# An antibody against a Bacillota glutaredoxin domain

The surface our antibody covers takes in the target's N-terminus, a short loop between strands, and helical stretches on either side. Much of it is charged or polar, with a few exposed hydrocarbon side chains. The target is a glutaredoxin domain-containing protein from Bacillota, possibly just one domain of it, and the binder is an Fv, a pair of variable domains.

Target: MEKLIVFGSDKCPDCPPALEELDRKNISYEFVNITDSIPNLKRFLIIRDSNTKFEKIKNNGSVGIPCFYKDGDVFFNIEEIL

Starting binder: VH: QVQLQQSGAELVKPGASVKLSCKASGYTFTSSDVYWVKQRPGQGLEWIGEIDFDDGGTNFNEKFKSKATLTVDKSSSTAYMQLSSLTSEDSAVYYCTRRGIFLYWGQGTLVTVSA VL: DIQMTQSPASLSVSVGETVTITCRASENIYFRLAWYQQKQGKSPQLLVYASSKLADGVPSRFSGSGSGTQYSLKINSLQSEDFGSYYCQHYFGGSRTFGGGTKLEIK

Predicted complex (target, then binder):
Amino acid sequence: MEKLIVFGSDKCPDCPPALEELDRKNISYEFVNITDSIPNLKRFLIIRDSNTKFEKIKNNGSVGIPCFYKDGDVFFNIEEIL
Amino acid sequence: QVQLQQSGAELVKPGASVKLSCKASGYTFTSSDVYWVKQRPGQGLEWIGEIDFDDGGTNFNEKFKSKATLTVDKSSSTAYMQLSSLTSEDSAVYYCTRRGIFLYWGQGTLVTVSA
Amino acid sequence: DIQMTQSPASLSVSVGETVTITCRASENIYFRLAWYQQKQGKSPQLLVYASSKLADGVPSRFSGSGSGTQYSLKINSLQSEDFGSYYCQHYFGGSRTFGGGTKLEIK
Repeated sequence: MEKLIVFGSDKCPDCPPALEELDRKNISYEFVNITDSIPNLKRFLIIRDSNTKFEKIKNNGSVGIPCFYKDGDVFFNIEEIL
Repeated sequence: QVQLQQSGAELVKPGASVKLSCKASGYTFTSSDVYWVKQRPGQGLEWIGEIDFDDGGTNFNEKFKSKATLTVDKSSSTAYMQLSSLTSEDSAVYYCTRRGIFLYWGQGTLVTVSA
Repeated sequence: DIQMTQSPASLSVSVGETVTITCRASENIYFRLAWYQQKQGKSPQLLVYASSKLADGVPSRFSGSGSGTQYSLKINSLQSEDFGSYYCQHYFGGSRTFGGGTKLEIK
């Protein structure tokens, strides 16, 4: 259905391992680097600020990346999409 | 091929409760939300709410928050919806769905509330 | 809460004609708009998601469009198997509100 979107940052230590695993499994995705531009950040924030799965993340003071988005669903663990 | 098999039709009295089930097969159930939809005879579709199969977290249409209770059983790949304090307004077909874009639908369960 | 206004409520049209069904959201839903077809006695089926993307197996005579608060489903060269009810739905954020539906009757 919809292509997997990964929201993350080159400043996030968890992001490179996640992308390497997707590449190893030959999974197609779009990477959106949220610290690269305001448009990319806004694209992430639209999802983050409107999705209840981010409530605990925001309460803990975290950004919520890497974030995996596919077919209207949000995931935080790569195992959920493999 | 993902299949959602729902429990059979229910005929119940006003004031009672009923528990509907939705069993998934052909797909791991542990990482995906289950959504529930109501359709009264000859009427449109209403979203009831959702449950996260991983941590049991729920999110409801405010209209149904006091009417519906959602639970999951990971070991049987089954989601449940209990409807309480039934009235004639609760007579409807109830669907379960998977994916945030409602890609997979169960066959529906008819609930009839009759004195 | 985002409200969805769908029109028309019903249509009677002939095979081969072109049909357009519209949905208006009460606020921006950022293309998070799906269309479903429901034939009598059956579960709904996804036709379109993300405003304009066809679900697998859906004929190319169906197309979706729109942005912001205004979205449309178009059926070109209507076929006899296209009759039934059609529903729009937003899936922006944590809610999944449906439009009121359109009953499509073929003459």

Every structure here is a model, and every binding effect is computed from such models rather than measured. Numbering runs sequentially along each chain, with no antibody numbering scheme. Each candidate is built from and compared with the reference, the best design so far.

## CDR-H3 and the light-chain loops

Heavy-chain Ile101 rests on target Asp71, and their backbones share a hydrogen bond. Does I101H improve complementarity?

Prediction: No, binding worsens, and we keep the starting design. The model cannot place this candidate reliably, so contacts offer no explanation. Histidine may simply fit poorly among these particular neighbours.

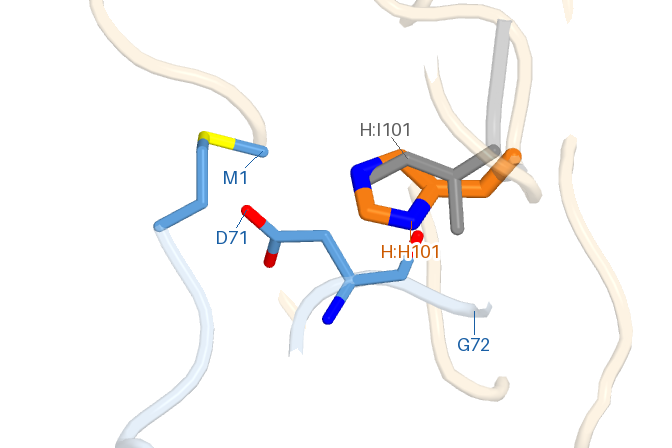
Heavy-chain I101H is overlaid on the earlier pose near target Met1, Asp71 and Gly72, with the old side chain gray, the new one orange and target residues blue. Only one of the repeated predictions is pictured each time, with dashes for its possible hydrogen bonds; only those that persist from model to model count as bonds in the text.

Light-chain Arg32 lies against target Tyr69 and hydrogen-bonds to it. Is there any binding penalty from R32M?

Prediction: None; it is a bonus, and this becomes the reference. Met32 only grazes target Ile47 and Tyr69. Perhaps a flexible, uncharged chain suits this greasy patch, where arginine pays to shed water.

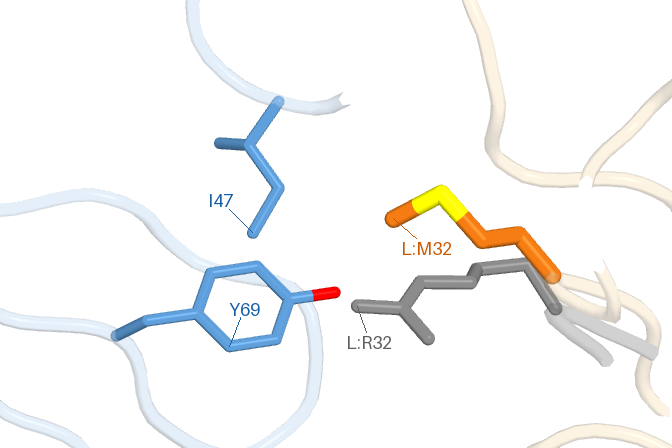
Light-chain R32M is shown beside target Ile47 and Tyr69.

Heavy-chain Gly100 hydrogen-bonds through its backbone to target Asp71 and Asp73, while light-chain Tyr91 leans on target Gly72. Would heavy-chain G100P + light-chain Y91L be worth keeping?

Prediction: No, binding declines sharply, and no dependable pose emerges. Proline lacks a backbone NH and restricts the loop's shape, which could disrupt those bonds, though Leu91 may share the blame.

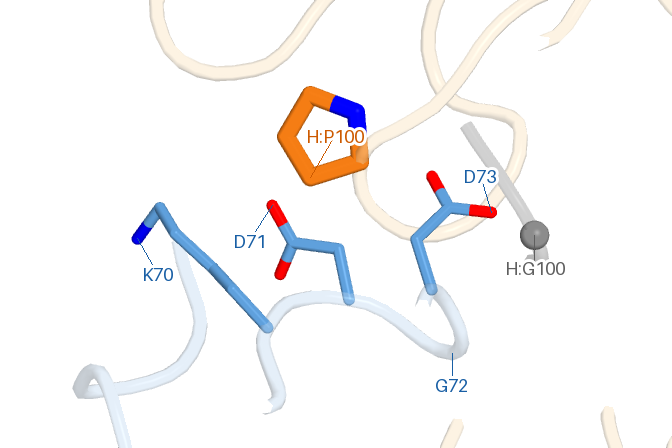
Heavy-chain G100P is overlaid on the earlier pose beside target Lys70 through Asp73.

Heavy-chain Ser32 brushes target Asp73 and Phe75. Light-chain Phe92 covers target Ile46 and Ser50, and its neighbour Gly93 just reaches that serine. Does heavy-chain S32R + light-chain F92G + G93Q cost us anything?

Prediction: Yes, a great deal of binding is lost. The placement is uncertain, but removing an aromatic ring while enlarging small residues could plausibly leave both a gap and crowding.

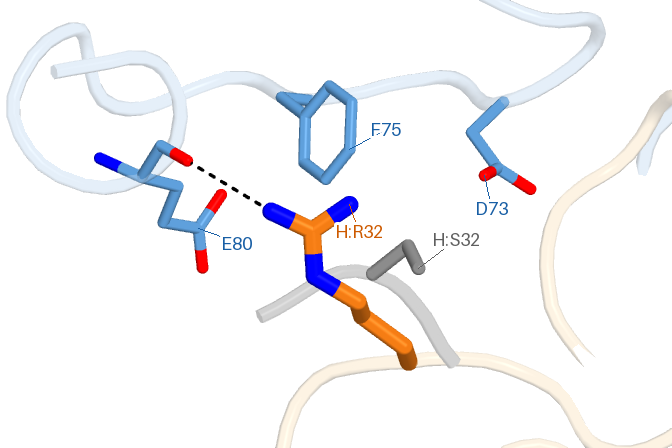
Heavy-chain S32R is shown near target Asp73, Phe75 and Glu80.

Light-chain Met32 grazes target Ile47 and Tyr69, and light-chain Asp56 grazes target Met1. What happens with M32V + D56V?

Prediction: Binding probably deteriorates badly, with no trustworthy pose. Short, branched valine may lack methionine's reach, but we cannot separate the two replacements.

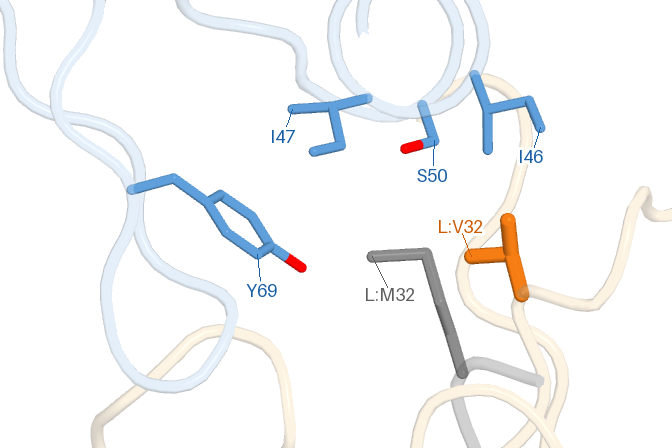
Light-chain M32V is shown with target Ile46, Ile47, Ser50 and Tyr69.

## The target's acidic loop and N-terminus

Heavy-chain Arg99 forms salt bridges with target Asp71 and Asp73; light-chain Phe92 sits on target Ile46 and Ser50. Does heavy-chain R99G + light-chain F92Y improve the fit?

Prediction: Yes, binding improves, and both enter the reference. Tyr92 keeps the ring's contacts, while Gly99 hardly reaches the aspartates. Heavy-chain Asp33 now settles on target Asp73 and adds a backbone hydrogen bond, and heavy-chain Asp52 closes on target Lys53. The space freed by arginine may allow closer seating, although tyrosine could also contribute.

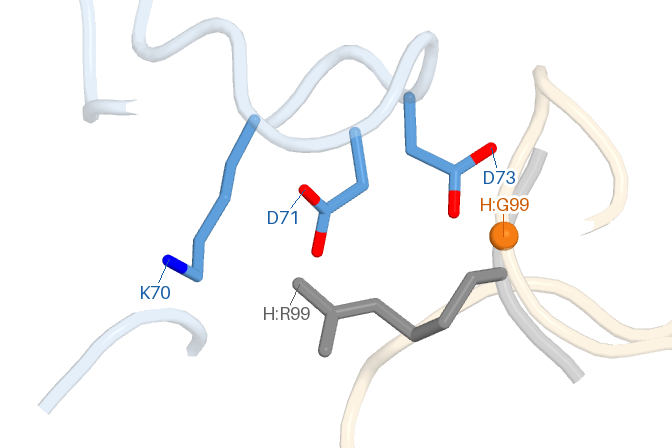
Heavy-chain R99G is shown beside target Lys70, Asp71 and Asp73.

Light-chain Asp56 now hydrogen-bonds to the backbone of target Met1, and light-chain Tyr92 covers target Ile46 and Ser50. Do we pay a penalty for D56G + Y92H?

Prediction: Yes, binding suffers, so the reference stands. Gly56 has no lasting contact, and His92 only skims its partners. A smaller, more polar ring probably covers isoleucine less well, though both sites change together.

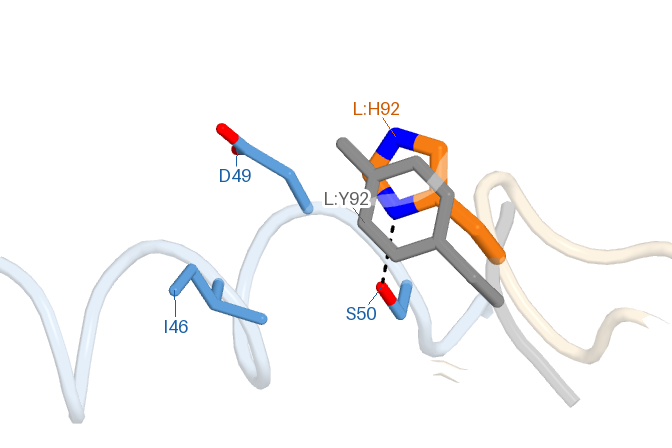
Light-chain Y92H is shown near target Ile46, Asp49 and Ser50.

Heavy-chain Leu103 rests against target Asp71. If we adopt L103I, is it worth keeping?

Prediction: Not especially; binding barely changes, and leucine stays. Ile103 touches target Met1 as well as Asp71. Light-chain Tyr49, Ala55 and Asp56 also gather against Met1, but Asp56 loses its hydrogen bond there. The gains and loss may cancel.

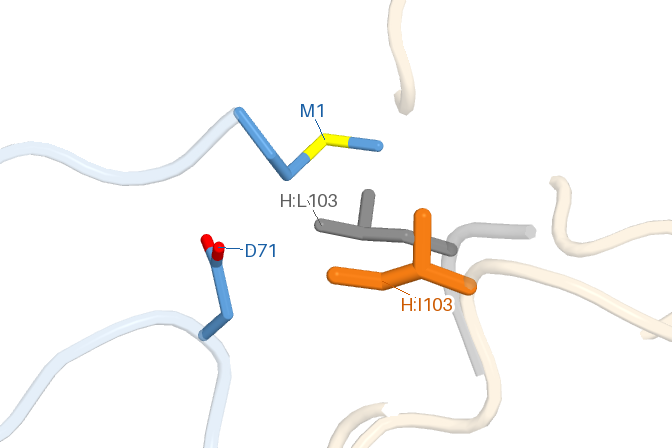
Heavy-chain L103I is shown beside target Met1 and Asp71.

In the heavy chain, Phe29 lies on target Lys70 and Ile81, Gly56 has no regular partner, and Gly100 bonds through its backbone to target Asp71 and Asp73. Does F29L + G56D + G100A cost us binding?

Prediction: Yes, heavily, and the model finds no convincing placement. Lost aromatic surface, added charge or a crowded position 100 could each be responsible.

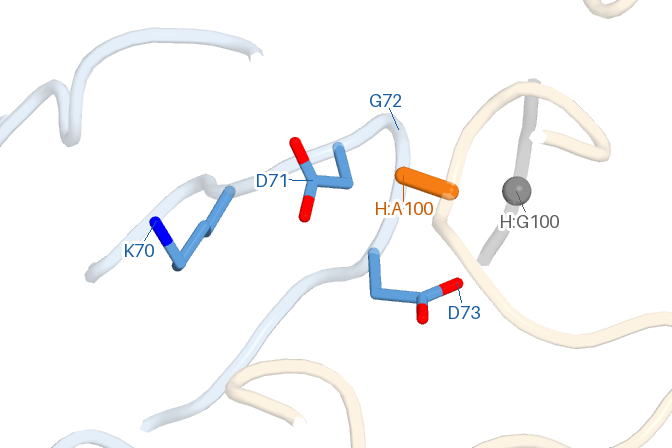
Heavy-chain G100A is overlaid on the earlier pose beside target Lys70 through Asp73.

Return to light-chain Asp56 and its hydrogen bond to the backbone of target Met1. What happens with D56T alone?

Prediction: Binding probably stays level, and we retain aspartate. Thr56 merely brushes Met1, so that bond seems dispensable. This points toward Y92H as the larger problem in D56G + Y92H, without proving it.

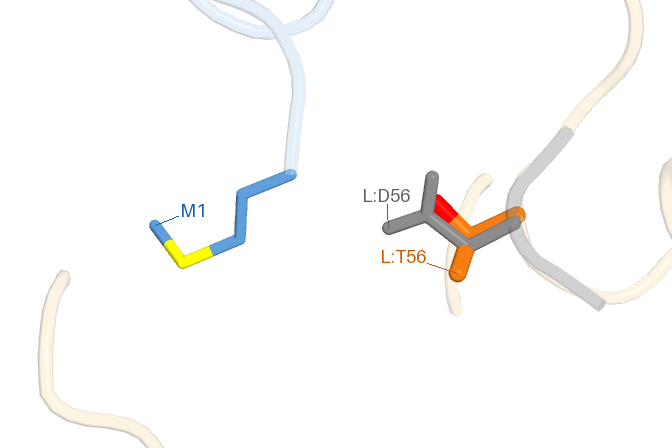
Light-chain D56T is shown next to target Met1.

## Target Lys53 and the adjoining loop

Heavy-chain Asp52 presses against target Lys53 in a salt bridge, but also lies near the like-charged target Glu80. Light-chain Tyr30 rests on target Ile46. Does heavy-chain D52Y + light-chain Y30F make a better match?

Prediction: Yes, binding improves, and we carry both forward. Tyr52 lies along Lys53 and hydrogen-bonds to target Thr52, while Phe30 stays on Ile46. Heavy-chain Asp54 takes over the salt bridge, and heavy-chain Asn59 meets Thr52. At target Ser50, light-chain Gly93 gains a backbone hydrogen bond as Gly94 loses its own and Tyr92 draws away. Covering lysine's hydrocarbon stem while removing repulsion may help, but neither replacement is isolated.

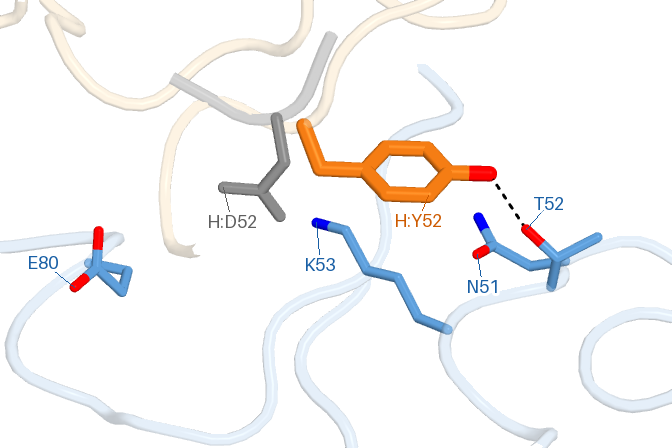
Heavy-chain D52Y is shown with target Asn51, Thr52, Lys53 and Glu80.

Heavy-chain Tyr52 thus engages target Thr52 and Lys53, and light-chain Phe30 covers target Ile46. Is there a penalty for heavy-chain Y52L + light-chain F30I?

Prediction: Yes, a large one, and the pose becomes unreliable. Hydrophobicity alone seems insufficient: both flat rings disappear, and leucine cannot bond to Thr52.

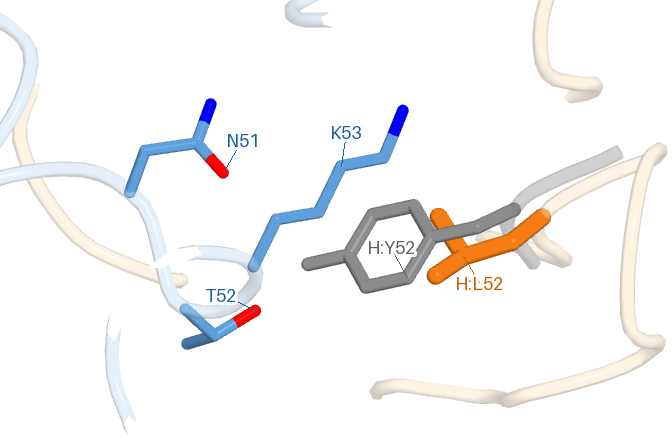
Heavy-chain Y52L is shown near target Asn51, Thr52 and Lys53.

Heavy-chain Gly99 barely meets target Asp71 and Asp73, while Gly100 holds them through its backbone. Would G99R + G100A be worth adopting?

Prediction: No, binding declines steeply. The binder shifts, with Arg99 forming a salt bridge to Asp73 and a hydrogen bond to the backbone of target Lys70. Ala100 touches target Gly72 and keeps the Asp73 bond, but loses the one to Asp71. Heavy-chain Asp33 and Tyr35 also lose their hydrogen bonds to Asp73. Despite some added light-chain packing, the extra bulk appears to displace a better network.

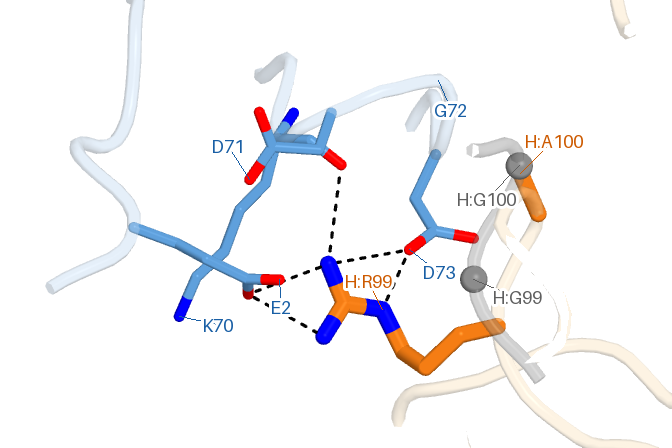
Heavy-chain G99R + G100A is shown with target Glu2 and Lys70 through Asp73.

Heavy-chain Ile101 still rests on target Asp71, backbone bonded to backbone. Does I101H cost us anything in the present reference?

Prediction: No, it gains binding and is kept. His101 preserves the backbone bond, hydrogen-bonds to target Glu2 and Tyr69, and nestles against Glu2, Asp71 and Gly72. Why the reversal? Perhaps removing light-chain Arg32 frees Tyr69, or removing heavy-chain Arg99 reseats the loop. Either way, the replacement's value appears to depend on its surroundings.

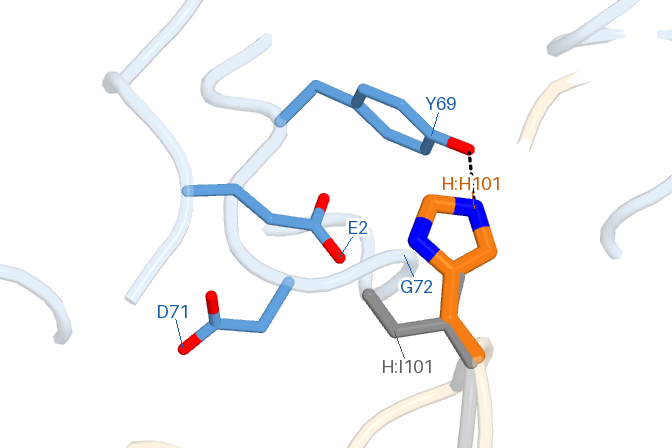
Heavy-chain I101H is shown among target Glu2, Tyr69, Asp71 and Gly72.

## CDR-H2 and its neighbours

Heavy-chain Gly57 makes no sustained contact with the target. What happens with G57D?

Prediction: Binding probably holds steady, and glycine stays. Asp57 finds no partner either, so its charge presumably sits too far away to matter.

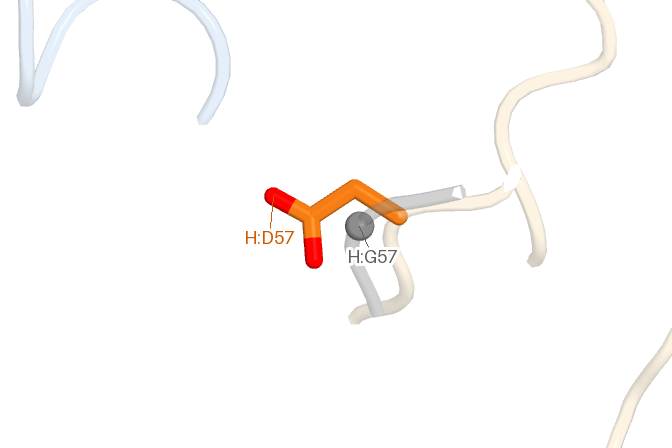
Heavy-chain G57D is shown with no target residue close enough to draw.

Heavy-chain Asp54 forms a salt bridge with target Lys53. Light-chain Lys53 sits near the similarly charged target Arg43, and light-chain Tyr91 just touches target Ser50. Does heavy-chain D54M + light-chain K53N + Y91D improve complementarity?

Prediction: Yes, binding improves, and all three join the reference. Met54 lies against target Glu80, Asn53 has no steady partner, and Asp91 still brushes Ser50. Heavy-chain Phe29 reaches target Met1, and light-chain Gly94 regains its backbone bond to Ser50. Relieved repulsion and new packing may outweigh the lost salt bridge, though the credit cannot be divided.

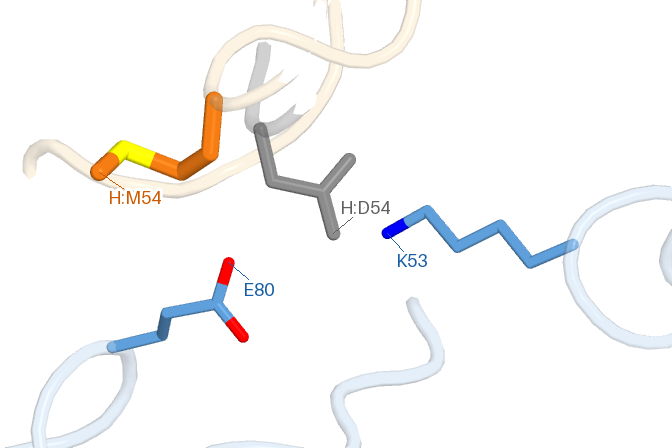
Heavy-chain D54M is shown near target Lys53 and Glu80.

Heavy-chain Tyr35 hydrogen-bonds to target Asp73; heavy-chain Tyr52 bonds to target Thr52 and covers target Lys53. Is there any penalty from Y35F + Y52Q?

Prediction: Yes, binding weakens, and both tyrosines stay. Phe35 only skims Asp73, and Gln52 touches Lys53 without bonding to Thr52. Heavy-chain Asn59 also leaves Thr52, and heavy-chain Tyr27 loses its hold on target Met1 and Asp71. The missing hydroxyl groups are a likely cause.

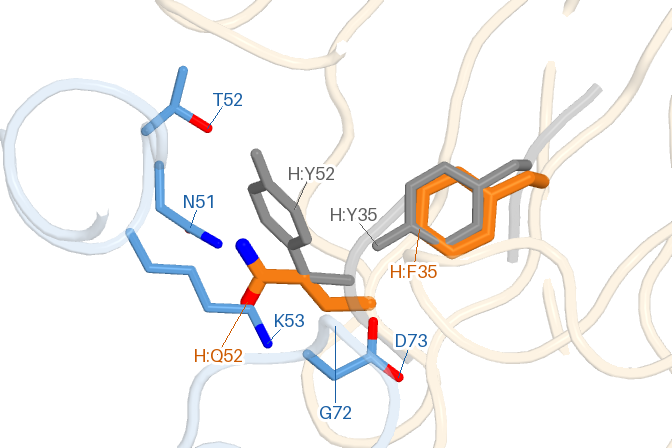
Heavy-chain Y35F + Y52Q is shown with target Asn51, Thr52, Lys53, Gly72 and Asp73.

Heavy-chain Gly99 lightly touches target Asp71 and Asp73, and heavy-chain Tyr104 grazes target Met1. Is G99V + Y104I worth keeping?

Prediction: No, binding falls drastically, with no reliable placement. Branched valine may crowd the loop, although losing Tyr104 could matter too.

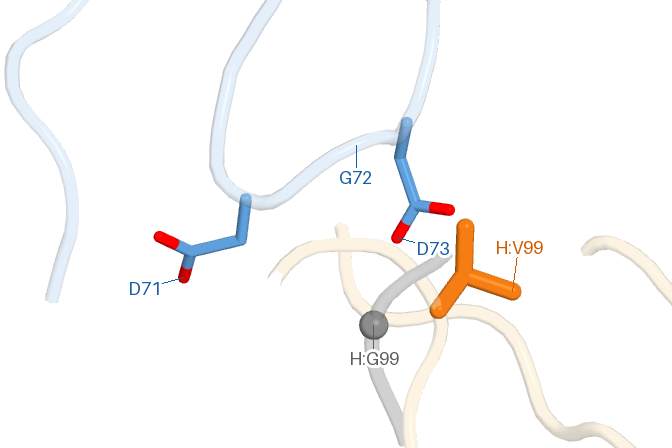
Heavy-chain G99V is overlaid on the earlier pose beside target Asp71, Gly72 and Asp73.

## What the target wants from a binder

The best design carries heavy-chain D52Y + D54M + R99G + I101H and light-chain Y30F + R32M + K53N + Y91D + F92Y. Its interface is confidently modelled, and it is predicted to bind far better than the start.

Final binder: VH: QVQLQQSGAELVKPGASVKLSCKASGYTFTSSDVYWVKQRPGQGLEWIGEIYFMDGGTNFNEKFKSKATLTVDKSSSTAYMQLSSLTSEDSAVYYCTRGGHFLYWGQGTLVTVSA VL: DIQMTQSPASLSVSVGETVTITCRASENIFFMLAWYQQKQGKSPQLLVYASSNLADGVPSRFSGSGSGTQYSLKINSLQSEDFGSYYCQHDYGGSRTFGGGTKLEIK

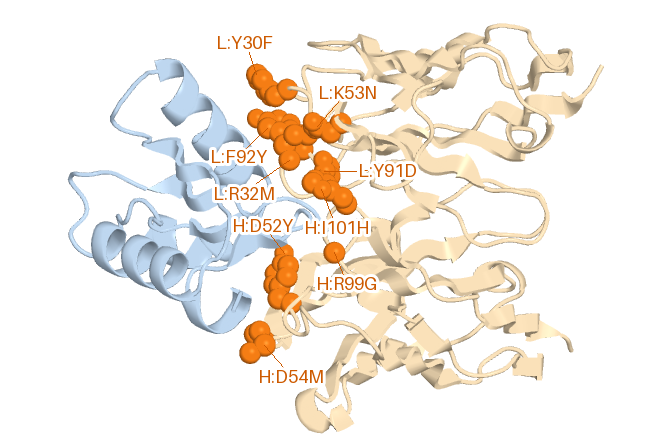
The final complex shows the target in pale blue, the binder in pale orange and side chains that differ from the start as orange spheres.

At target Asp71 through Asp73, the predictions favor a close backbone approach: glycines at heavy-chain 99 and 100, with Tyr35 offering its hydroxyl to Asp73. Heavy-chain His101 suits target Glu2 and Tyr69, but only in the remodelled setting.

On one flank, they favor heavy-chain Tyr52 against target Thr52 and Lys53, with Asp33 supplying the salt bridge. Heavy-chain Phe29 covers target Met1, Lys70, Phe75 and Ile81, and uncharged Met54 meets Glu80. On the other, target Ile46 is best served by aromatic rings at light-chain 30 and 92 and methionine at 32, while light-chain Gly93 and Gly94 bond to target Ser50. Light-chain 56 and heavy-chain 57 and 103 tolerate modest changes without predicted gain.

The predictions argue against enlarging the CDR-H3 glycines or trading the contacting rings for smaller or non-aromatic side chains, though that evidence comes from combined replacements. Above all, avoid adding a salt bridge at the expense of close fit, even on so acidic a surface.